The starting design was a 118-residue nanobody set against an Enterococcus MqsR family toxin, part of a type II toxin-antitoxin system. All three of its binding loops met the target, across a surface of helices and neighbouring strands and loops.

Target sequence: MVNAKPIDKKKIVKTFLVQLKTEVRAGNFRVIKRKSESRDYLREFGWTPSNFFDFLCENLTYEDWLNGPVNDLNGTPGNIWEFGKHINGIEFYIKIKEYSGVKCLSFHEARKPCVYHLKGK

Starting nanobody: QVQLVQSGGGLVQAGGSLRLSCAASVRVILLNAIGWYRQAPGKQRELVADIRFLNRINYADSGKGRFTISRDNAKNTVYLQMNRLKPEDTAVYYCHALKGYRGTTEAWGQGTQVTVSS

Backbone model:
């Protein structure tokens, strides 16, 4: 019983990452620009939304998982997923909504150290 | 659009050391690759070392074990520390950077002469 949740969560996260690739291949992705974000990292990197999702598909693993799936707190359908990723020595926080495709809701430098619950497992 | 300004270089005796610096006009964390090439007279420009996306570091065989590339994100600067220099390391050294997810935009530094006397 002790390790059942981490093993179950690993499979759930891996399944989402496969679905992410499927949705991105189908063109079902968007990046949502929020007023609260002070920097537009896609623009700063010179990345299109397609480049960003290609980056996610090519580089995210289950070890990058922070949280999710959880319901959107605003009551709308879909699941929220959170990931962390070190890019060129800087830790980034990534929030994705899964509902009829995938939407990036946040992509910015982590404001506090991320906790990687599946790393090494 | 990315501007690269080099410093360092010069004349040194064989066995000596030099450190090359390259300051970028943008945050170096935003680059797909940044590093160093060199060109000796009559030869083609060749990779020396680079730091590619996600901190993947590459060294050419000619400098492996003697050269170290490093990045200072706060100063937007990349360094090439060259130790145990040999006359065959004599060349013009160029800082090089790629930007964009697939490295679609490139920039070159102005070049700096490194001369290693026997």
């Amino acid at each position: 019983m002790v390790n059942a949740k981490p093993i179950d969560k690993k499979k759930i996260v891996k399944t989402f990452l496969v679905q992410l690739k499927t949705e991105v291949r189908a063109g079902n992705f968007r990046v949502i620009k929020r007023k609260s974000e002070s920097r537009d990292y896609l623009r700063e990197f010179g990345w299109t939304p397609s480049n960003f999702f290609d980056f996610l598909c090519e580089n995210l693993t289950y070890e990058d998982w922070l949280n999710g799936p959880v319901n959107d707190l605003n009551g709308t359908p879909g699941n929220i997923w959170e990931f962390g990723k070190h890019i060129n020595g800087i830790e980034f926080y990534i929030k994705i909504k899964e509902y009829s495709g995938v939407k990036c809701l946040s992509f910015h430098e982590a404001r506090k150290p991320c906790v990687y619950h599946l790393k090494g497992k | 659009q990315v501007q690269l300004v080099q410093s360092g270089g010069g004349l040194v005796q064989a066995g000596g050391s030099l450190r090359l610096s390259c300051a970028a006009s943008v945050r170096v964390i935003l680059l797909n690759a940044i590093g160093w090439y060199r060109q000796a007279p009559g030869k083609q420009r060749e990779l020396v070392a680079d730091i590619r996306f996600l901190n993947r570091i590459n060294y050419a065989d000619s400098g492996k074990g003697r050269f170290t590339i490093s990045r200072d994100n706060a100063k937007n600067t990349v360094y090439l520390q060259m130790n145990r220099l040999k006359p065959e390391d004599t060349a013009v050294y160029y800082c090089h950077a790629l930007k964009g997810y697939r490295g679609t935009t490139e920039a070159w530094g102005q070049g700096t002469q490194v001369t290693v006397s026997s």

Nothing here was measured in an experiment: structures and outcomes alike were computed. Numbering runs sequentially along each chain and follows no antibody scheme.

The binder's CDR1 reached from target Arg39 to Asn88, CDR2 lay against target Trp47, Phe55 and Ile87, and CDR3 followed the helix bearing target Asp54 and Glu58. Two framework residues, Arg71 and Asn73, hydrogen-bonded to the backbone of target Asn88.

The first variant made the binder edit Arg27Tyr in CDR1. The arginine had formed a salt bridge with target Glu109 and a hydrogen bond with Tyr41, while resting against the like-charged Arg39. Relative to the start, the predicted outcome was a large loss. No reliable pose emerged, but the salt bridge was plausibly worth more than any relief from repulsion.

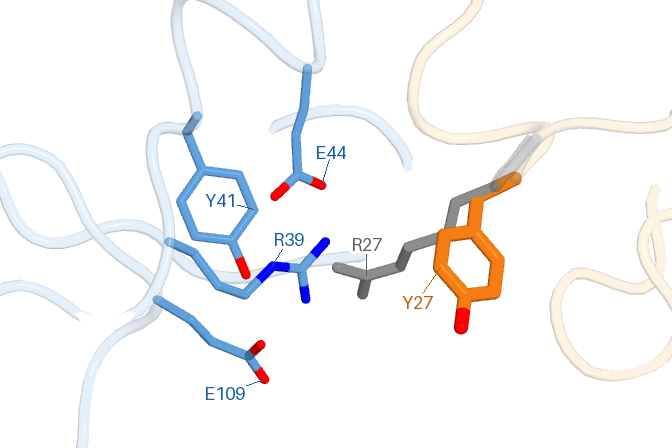
Arg27Tyr, with the old side chain gray, the new one orange, and target Arg39, Tyr41, Glu44 and Glu109 blue. Throughout, dashed lines are the polar contacts of just the one model drawn; the discussion ignores those that don't recur across predictions.

Leu31Glu changed a CDR1 residue whose backbone hydrogen-bonded to target Asn88. After this edit, the binder was expected to bind far more loosely, and it could not be placed with confidence. Glutamate has the same backbone, so the leucine's hydrophobic side chain may have been holding the loop in shape.

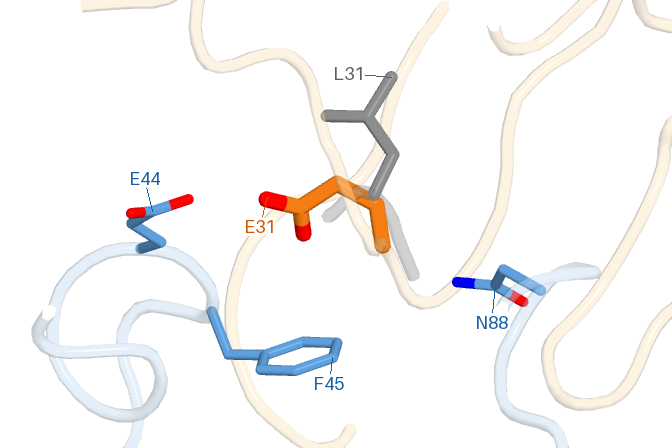
Leu31Glu beside target Glu44, Phe45 and Asn88.

Leu30Val shortened a CDR1 side chain lying against target Glu44 and Phe45. Predicted affinity stayed about where it was. Valine kept both contacts, and binder Lys99 now touched Phe45, suggesting that a smaller hydrophobic group sufficed. The starting design was retained.

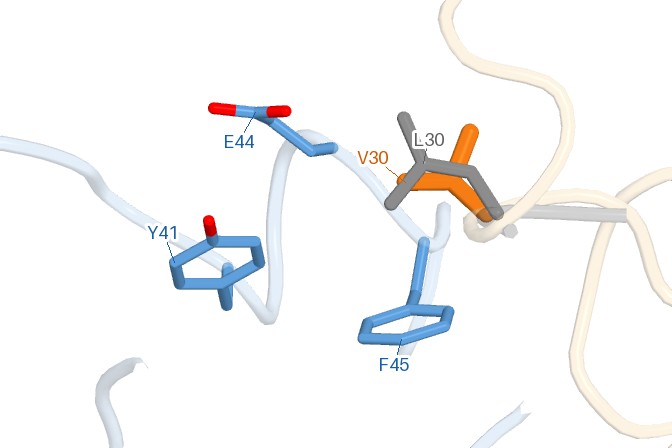
Leu30Val with target Tyr41, Glu44 and Phe45.

The next variant paired Leu30Val with Phe53Ile in CDR2, where the ring had rested on target Trp47, Phe55 and Ile87. Binding was expected to increase, and this became the best design so far. Val30 added a contact with target Tyr41, while Ile53 met Phe45, Trp47 and Ile87 and formed a backbone-to-backbone hydrogen bond with Asn88. Binder Leu54 lost its own bond to Asn88 but reached Phe55. Since Leu30Val alone had changed little, isoleucine probably fitted this hydrophobic patch better, at least alongside valine.

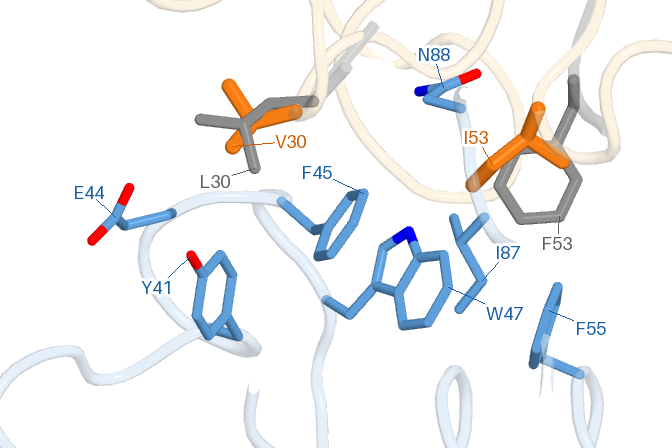
Phe53Ile and Leu30Val among target Phe45, Trp47, Ile87 and Asn88.

On that background came Ile29Leu in CDR1 with Gly100Ala and Tyr101His in CDR3. Ile29 had contacted target Asn88 and Ile90, Gly100 had bonded backbone to backbone with Phe45, and Tyr101 had spanned Trp47, Asn51, Asp54, Phe55 and Glu58. Against the best design so far, the computed outcome was a large loss. Leu29 kept the backbone bond to Asn88, but Ala100 only grazed the target and His101 reached just Trp47 and Asn51. The missing bond to Phe45 and the smaller ring could both have mattered.

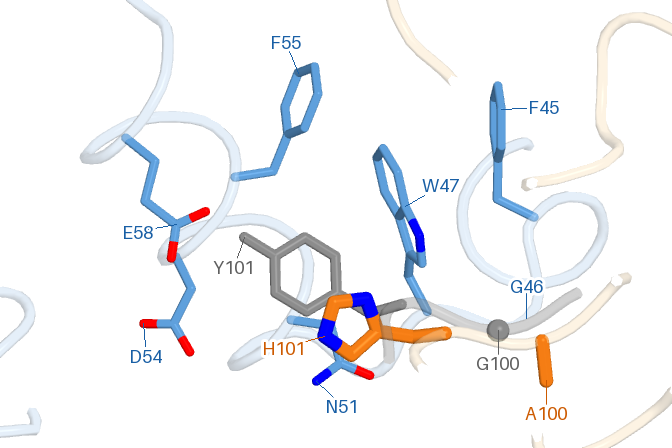
Tyr101His and Gly100Ala with target Phe45, Trp47, Asn51 and Phe55.

Leu31Ser and Arg52Ser altered the leucine whose backbone bonded to target Asn88 and a CDR2 arginine that merely brushed it. The binder was predicted to hold much more loosely, with no dependable pose. Lost hydrophobic support at position 31 would fit, although either edit could have been responsible.

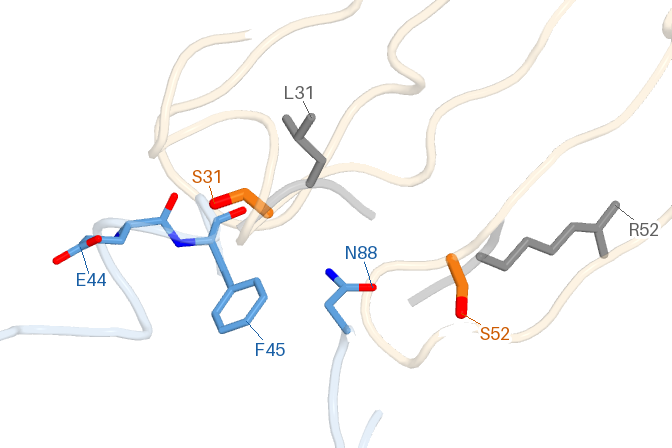
Leu31Ser and Arg52Ser overlaid on the earlier pose, near target Glu44, Phe45 and Asn88.

Leu54Met and Asn55Ser both fell in CDR2. The leucine had touched target Phe55, Asn59 and Lys85, while the asparagine had skimmed Asn88 and Gly89. Modelled affinity was essentially unchanged, and neither edit was kept. Met54 traded Asn59 for Ile87 and bonded through its backbone to Asn88, and Ser55 bonded to the Gly89 backbone. Binder Ile53 and Arg71 each lost a bond to Asn88, so gains and losses may have cancelled.

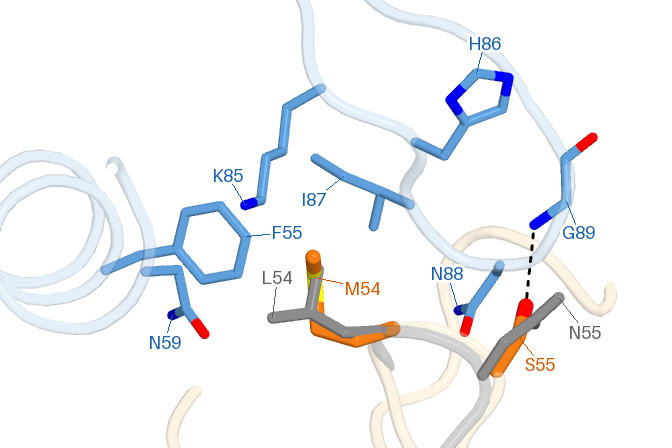
Leu54Met and Asn55Ser with target Phe55, Lys85, Ile87, Asn88 and Gly89.

Gly100Met put a long side chain where the CDR3 backbone had bonded to that of target Phe45. Binding was expected to decrease sharply, and no convincing complex formed. Such a close approach probably required glycine's small size or its unusual backbone freedom.

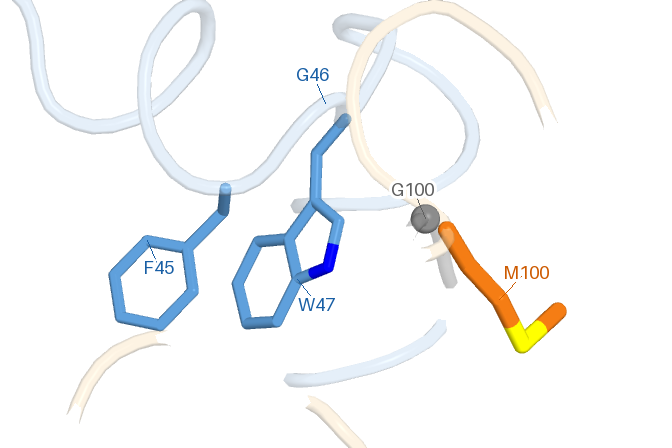
Gly100Met overlaid on the earlier pose, beside target Phe45, Gly46 and Trp47.

Arg27Trp, Gly100Ser and Tyr101Asn replaced the charge paired with target Glu109, the glycine against Phe45, and the ring covering Trp47 and Phe55. The predicted result was a heavy loss. Without a trustworthy pose the causes could not be separated, since charge, close approach and aromatic surface were all at stake.

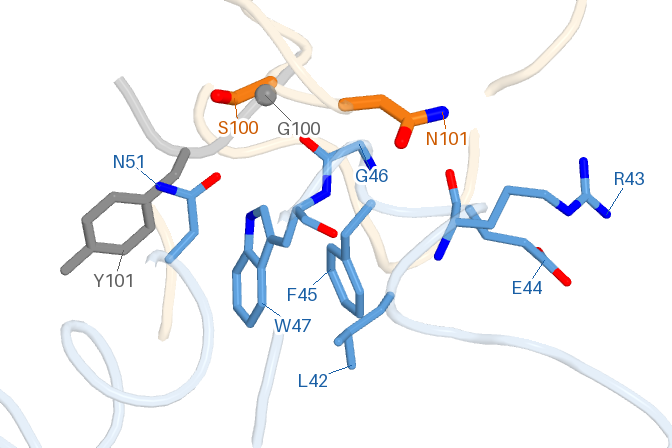
Tyr101Asn and Gly100Ser overlaid on the earlier pose, near target Phe45, Gly46, Trp47 and Asn51.

Arg27His, Leu31Asn and Ile53Asn changed residues that had engaged target Glu109, Asn88 and the patch around Trp47, respectively. This variant was expected to bind far more weakly, and its placement was uncertain. Polar asparagine would plausibly substitute poorly for either hydrophobic residue, and histidine is usually uncharged, but no single edit could be blamed.

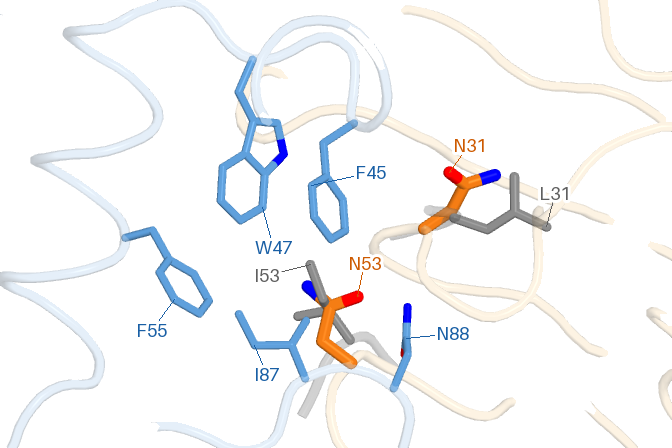
Ile53Asn and Leu31Asn overlaid on the earlier pose, with target Phe45, Trp47, Ile87 and Asn88.

Arg27Lys and Ile53Pro exchanged the arginine linking target Tyr41 and Glu109 and the isoleucine bonded to the Asn88 backbone. Predicted affinity fell steeply, with no clear binding mode. Lysine keeps the charge but lacks arginine's reach and hydrogen-bonding geometry, while proline constrains the backbone. Either might have disrupted the fit.

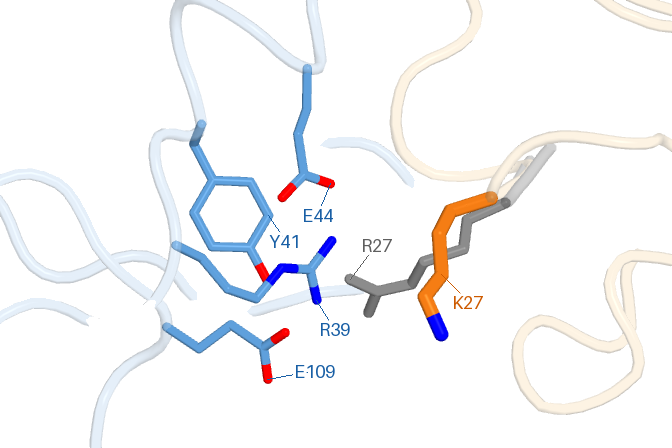
Arg27Lys with target Arg39, Tyr41, Glu44 and Glu109.

Gly100Glu and Tyr101Trp enlarged the CDR3 pair that had lain along target Phe45, Trp47 and the adjoining helix. Binding was expected to drop far below that of the best design so far. No pose was reliable. Losing glycine might have been enough, so this said little about tryptophan itself.

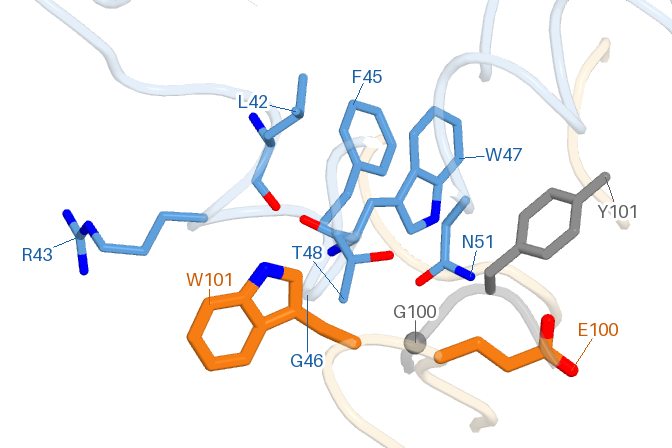
Tyr101Trp and Gly100Glu overlaid on the earlier pose, near target Phe45, Gly46, Trp47 and Asn51.

Arg27Asn, Leu31Ala and Asn32Lys all lay in CDR1. Arg27 had paired with target Glu109 and Leu31 had bonded to Asn88, whereas Asn32 had no consistent partner. The computed outcome was a large loss, leaving no credible pose. Removing the arginine and the leucine's bulk offered likely explanations, and the effect of Lys32 remained unknown.

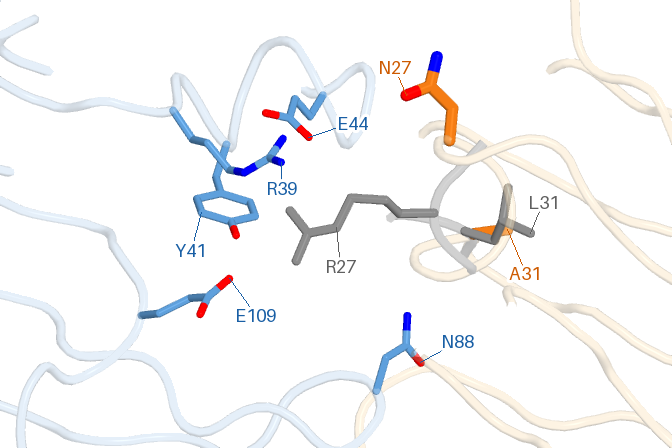
Arg27Asn and Leu31Ala overlaid on the earlier pose, with target Tyr41, Asn88 and Glu109.

Lys99Trp changed a CDR3 residue that had touched target Phe45 and hydrogen-bonded to the Glu44 backbone. The binder was predicted to bind more tightly, and the edit was carried forward. Trp99 preserved the bond and lay across Glu44, Phe45 and Gly46. Its broad ring probably added enough packing to outweigh a bond lost between binder Arg71 and target Asn88.

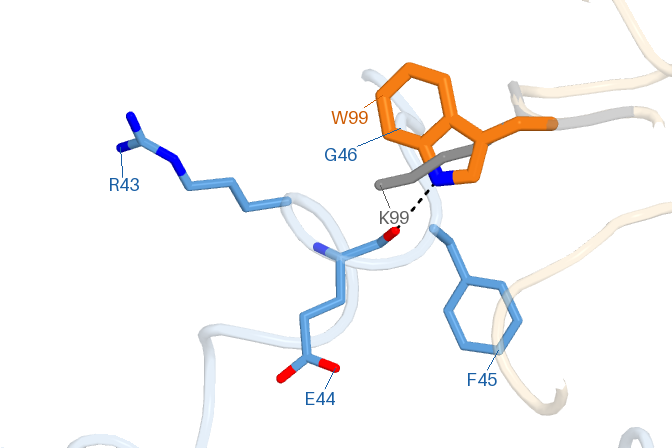
Lys99Trp beside target Arg43, Glu44, Phe45 and Gly46.

Val28Ala in CDR1 came with the reversion Ile53Phe. The valine had only brushed target Asn88, and the isoleucine had sat against Trp47 and Ile87. Modelled affinity fell greatly. Ala28 remained marginal, while Phe53 added contacts with Phe45 and Phe55, so the contacts did not explain the loss. It agreed with the earlier preference for isoleucine, though Val28Ala may have contributed.

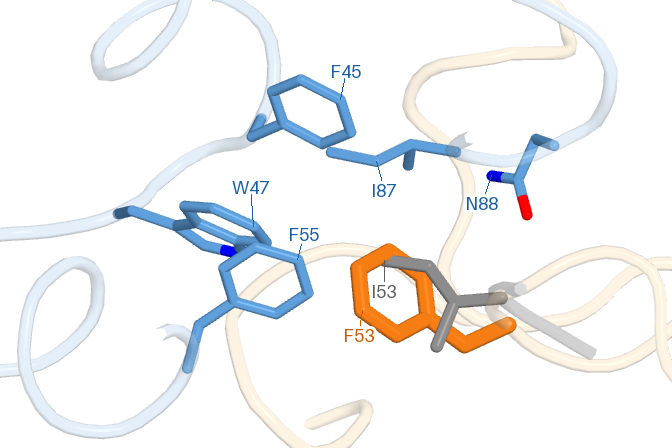
Ile53Phe among target Phe45, Trp47, Phe55 and Ile87.

Asn32Glu, Asn55Asp and Tyr101Phe placed an edit in each loop. Asn32 had lacked a stable contact, Asn55 had grazed target Asn88, and Tyr101 had supplemented its packing with hydrogen bonds to Glu58 and the Phe55 backbone. Binding was expected to increase over the best design so far, and all three edits were kept. Glu32 still had no regular partner, while Asp55 settled against Asn88 and bonded to the Gly89 backbone. Phe101 retained the ring contacts without the hydrogen bonds, suggesting that the hydroxyl was dispensable here. The gain could not be assigned to any one edit.

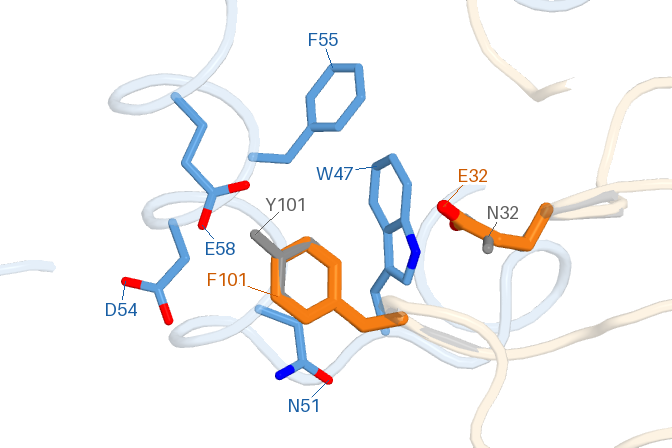
Tyr101Phe and Asn32Glu with target Trp47, Asn51, Asp54, Phe55 and Glu58.

This variant was the best overall, predicted to bind far better than the start and with a confidently modelled interface. It carried Leu30Val, Asn32Glu, Phe53Ile, Asn55Asp, Lys99Trp and Tyr101Phe.

Final nanobody: QVQLVQSGGGLVQAGGSLRLSCAASVRVIVLEAIGWYRQAPGKQRELVADIRILDRINYADSGKGRFTISRDNAKNTVYLQMNRLKPEDTAVYYCHALWGFRGTTEAWGQGTQVTVSS

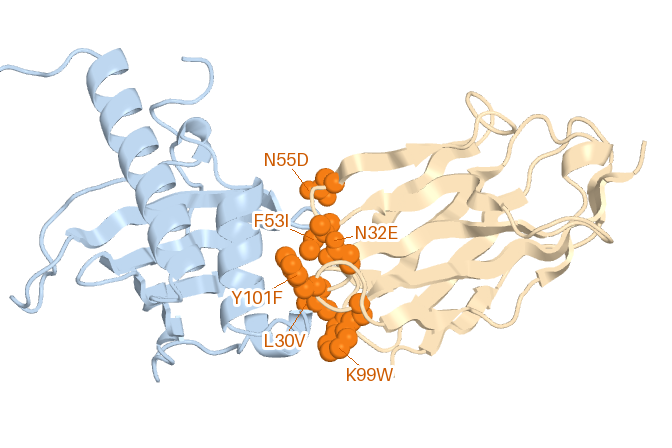
The whole final complex, with the target pale blue, the binder pale orange, and side chains that differ from the start as orange spheres.

Taken together, the predictions favored a binder that covered the target's hydrophobic surface at Phe45, Trp47, Phe55 and Ile87. That meant isoleucine at binder position 53, tryptophan at 99 and phenylalanine or tyrosine at 101, with valine or leucine at 30. Around this core they favored polar anchors: Arg27 reaching target Tyr41, Glu44 and Glu109, Arg102 pairing with Glu58, and hydrogen bonds to the target's Asn88–Gly89 loop from binder residues 29, 31, 53, 55, 71 and 73. Positions 32, 54 and 55 appeared more tolerant. The predictions argued against replacing Arg27, giving up the hydrophobic bulk of Leu31, or adding a side chain at Gly100. Smaller polar residues at 53 and 101 and proline at 53 also looked unfavorable, though these were seen only alongside other edits.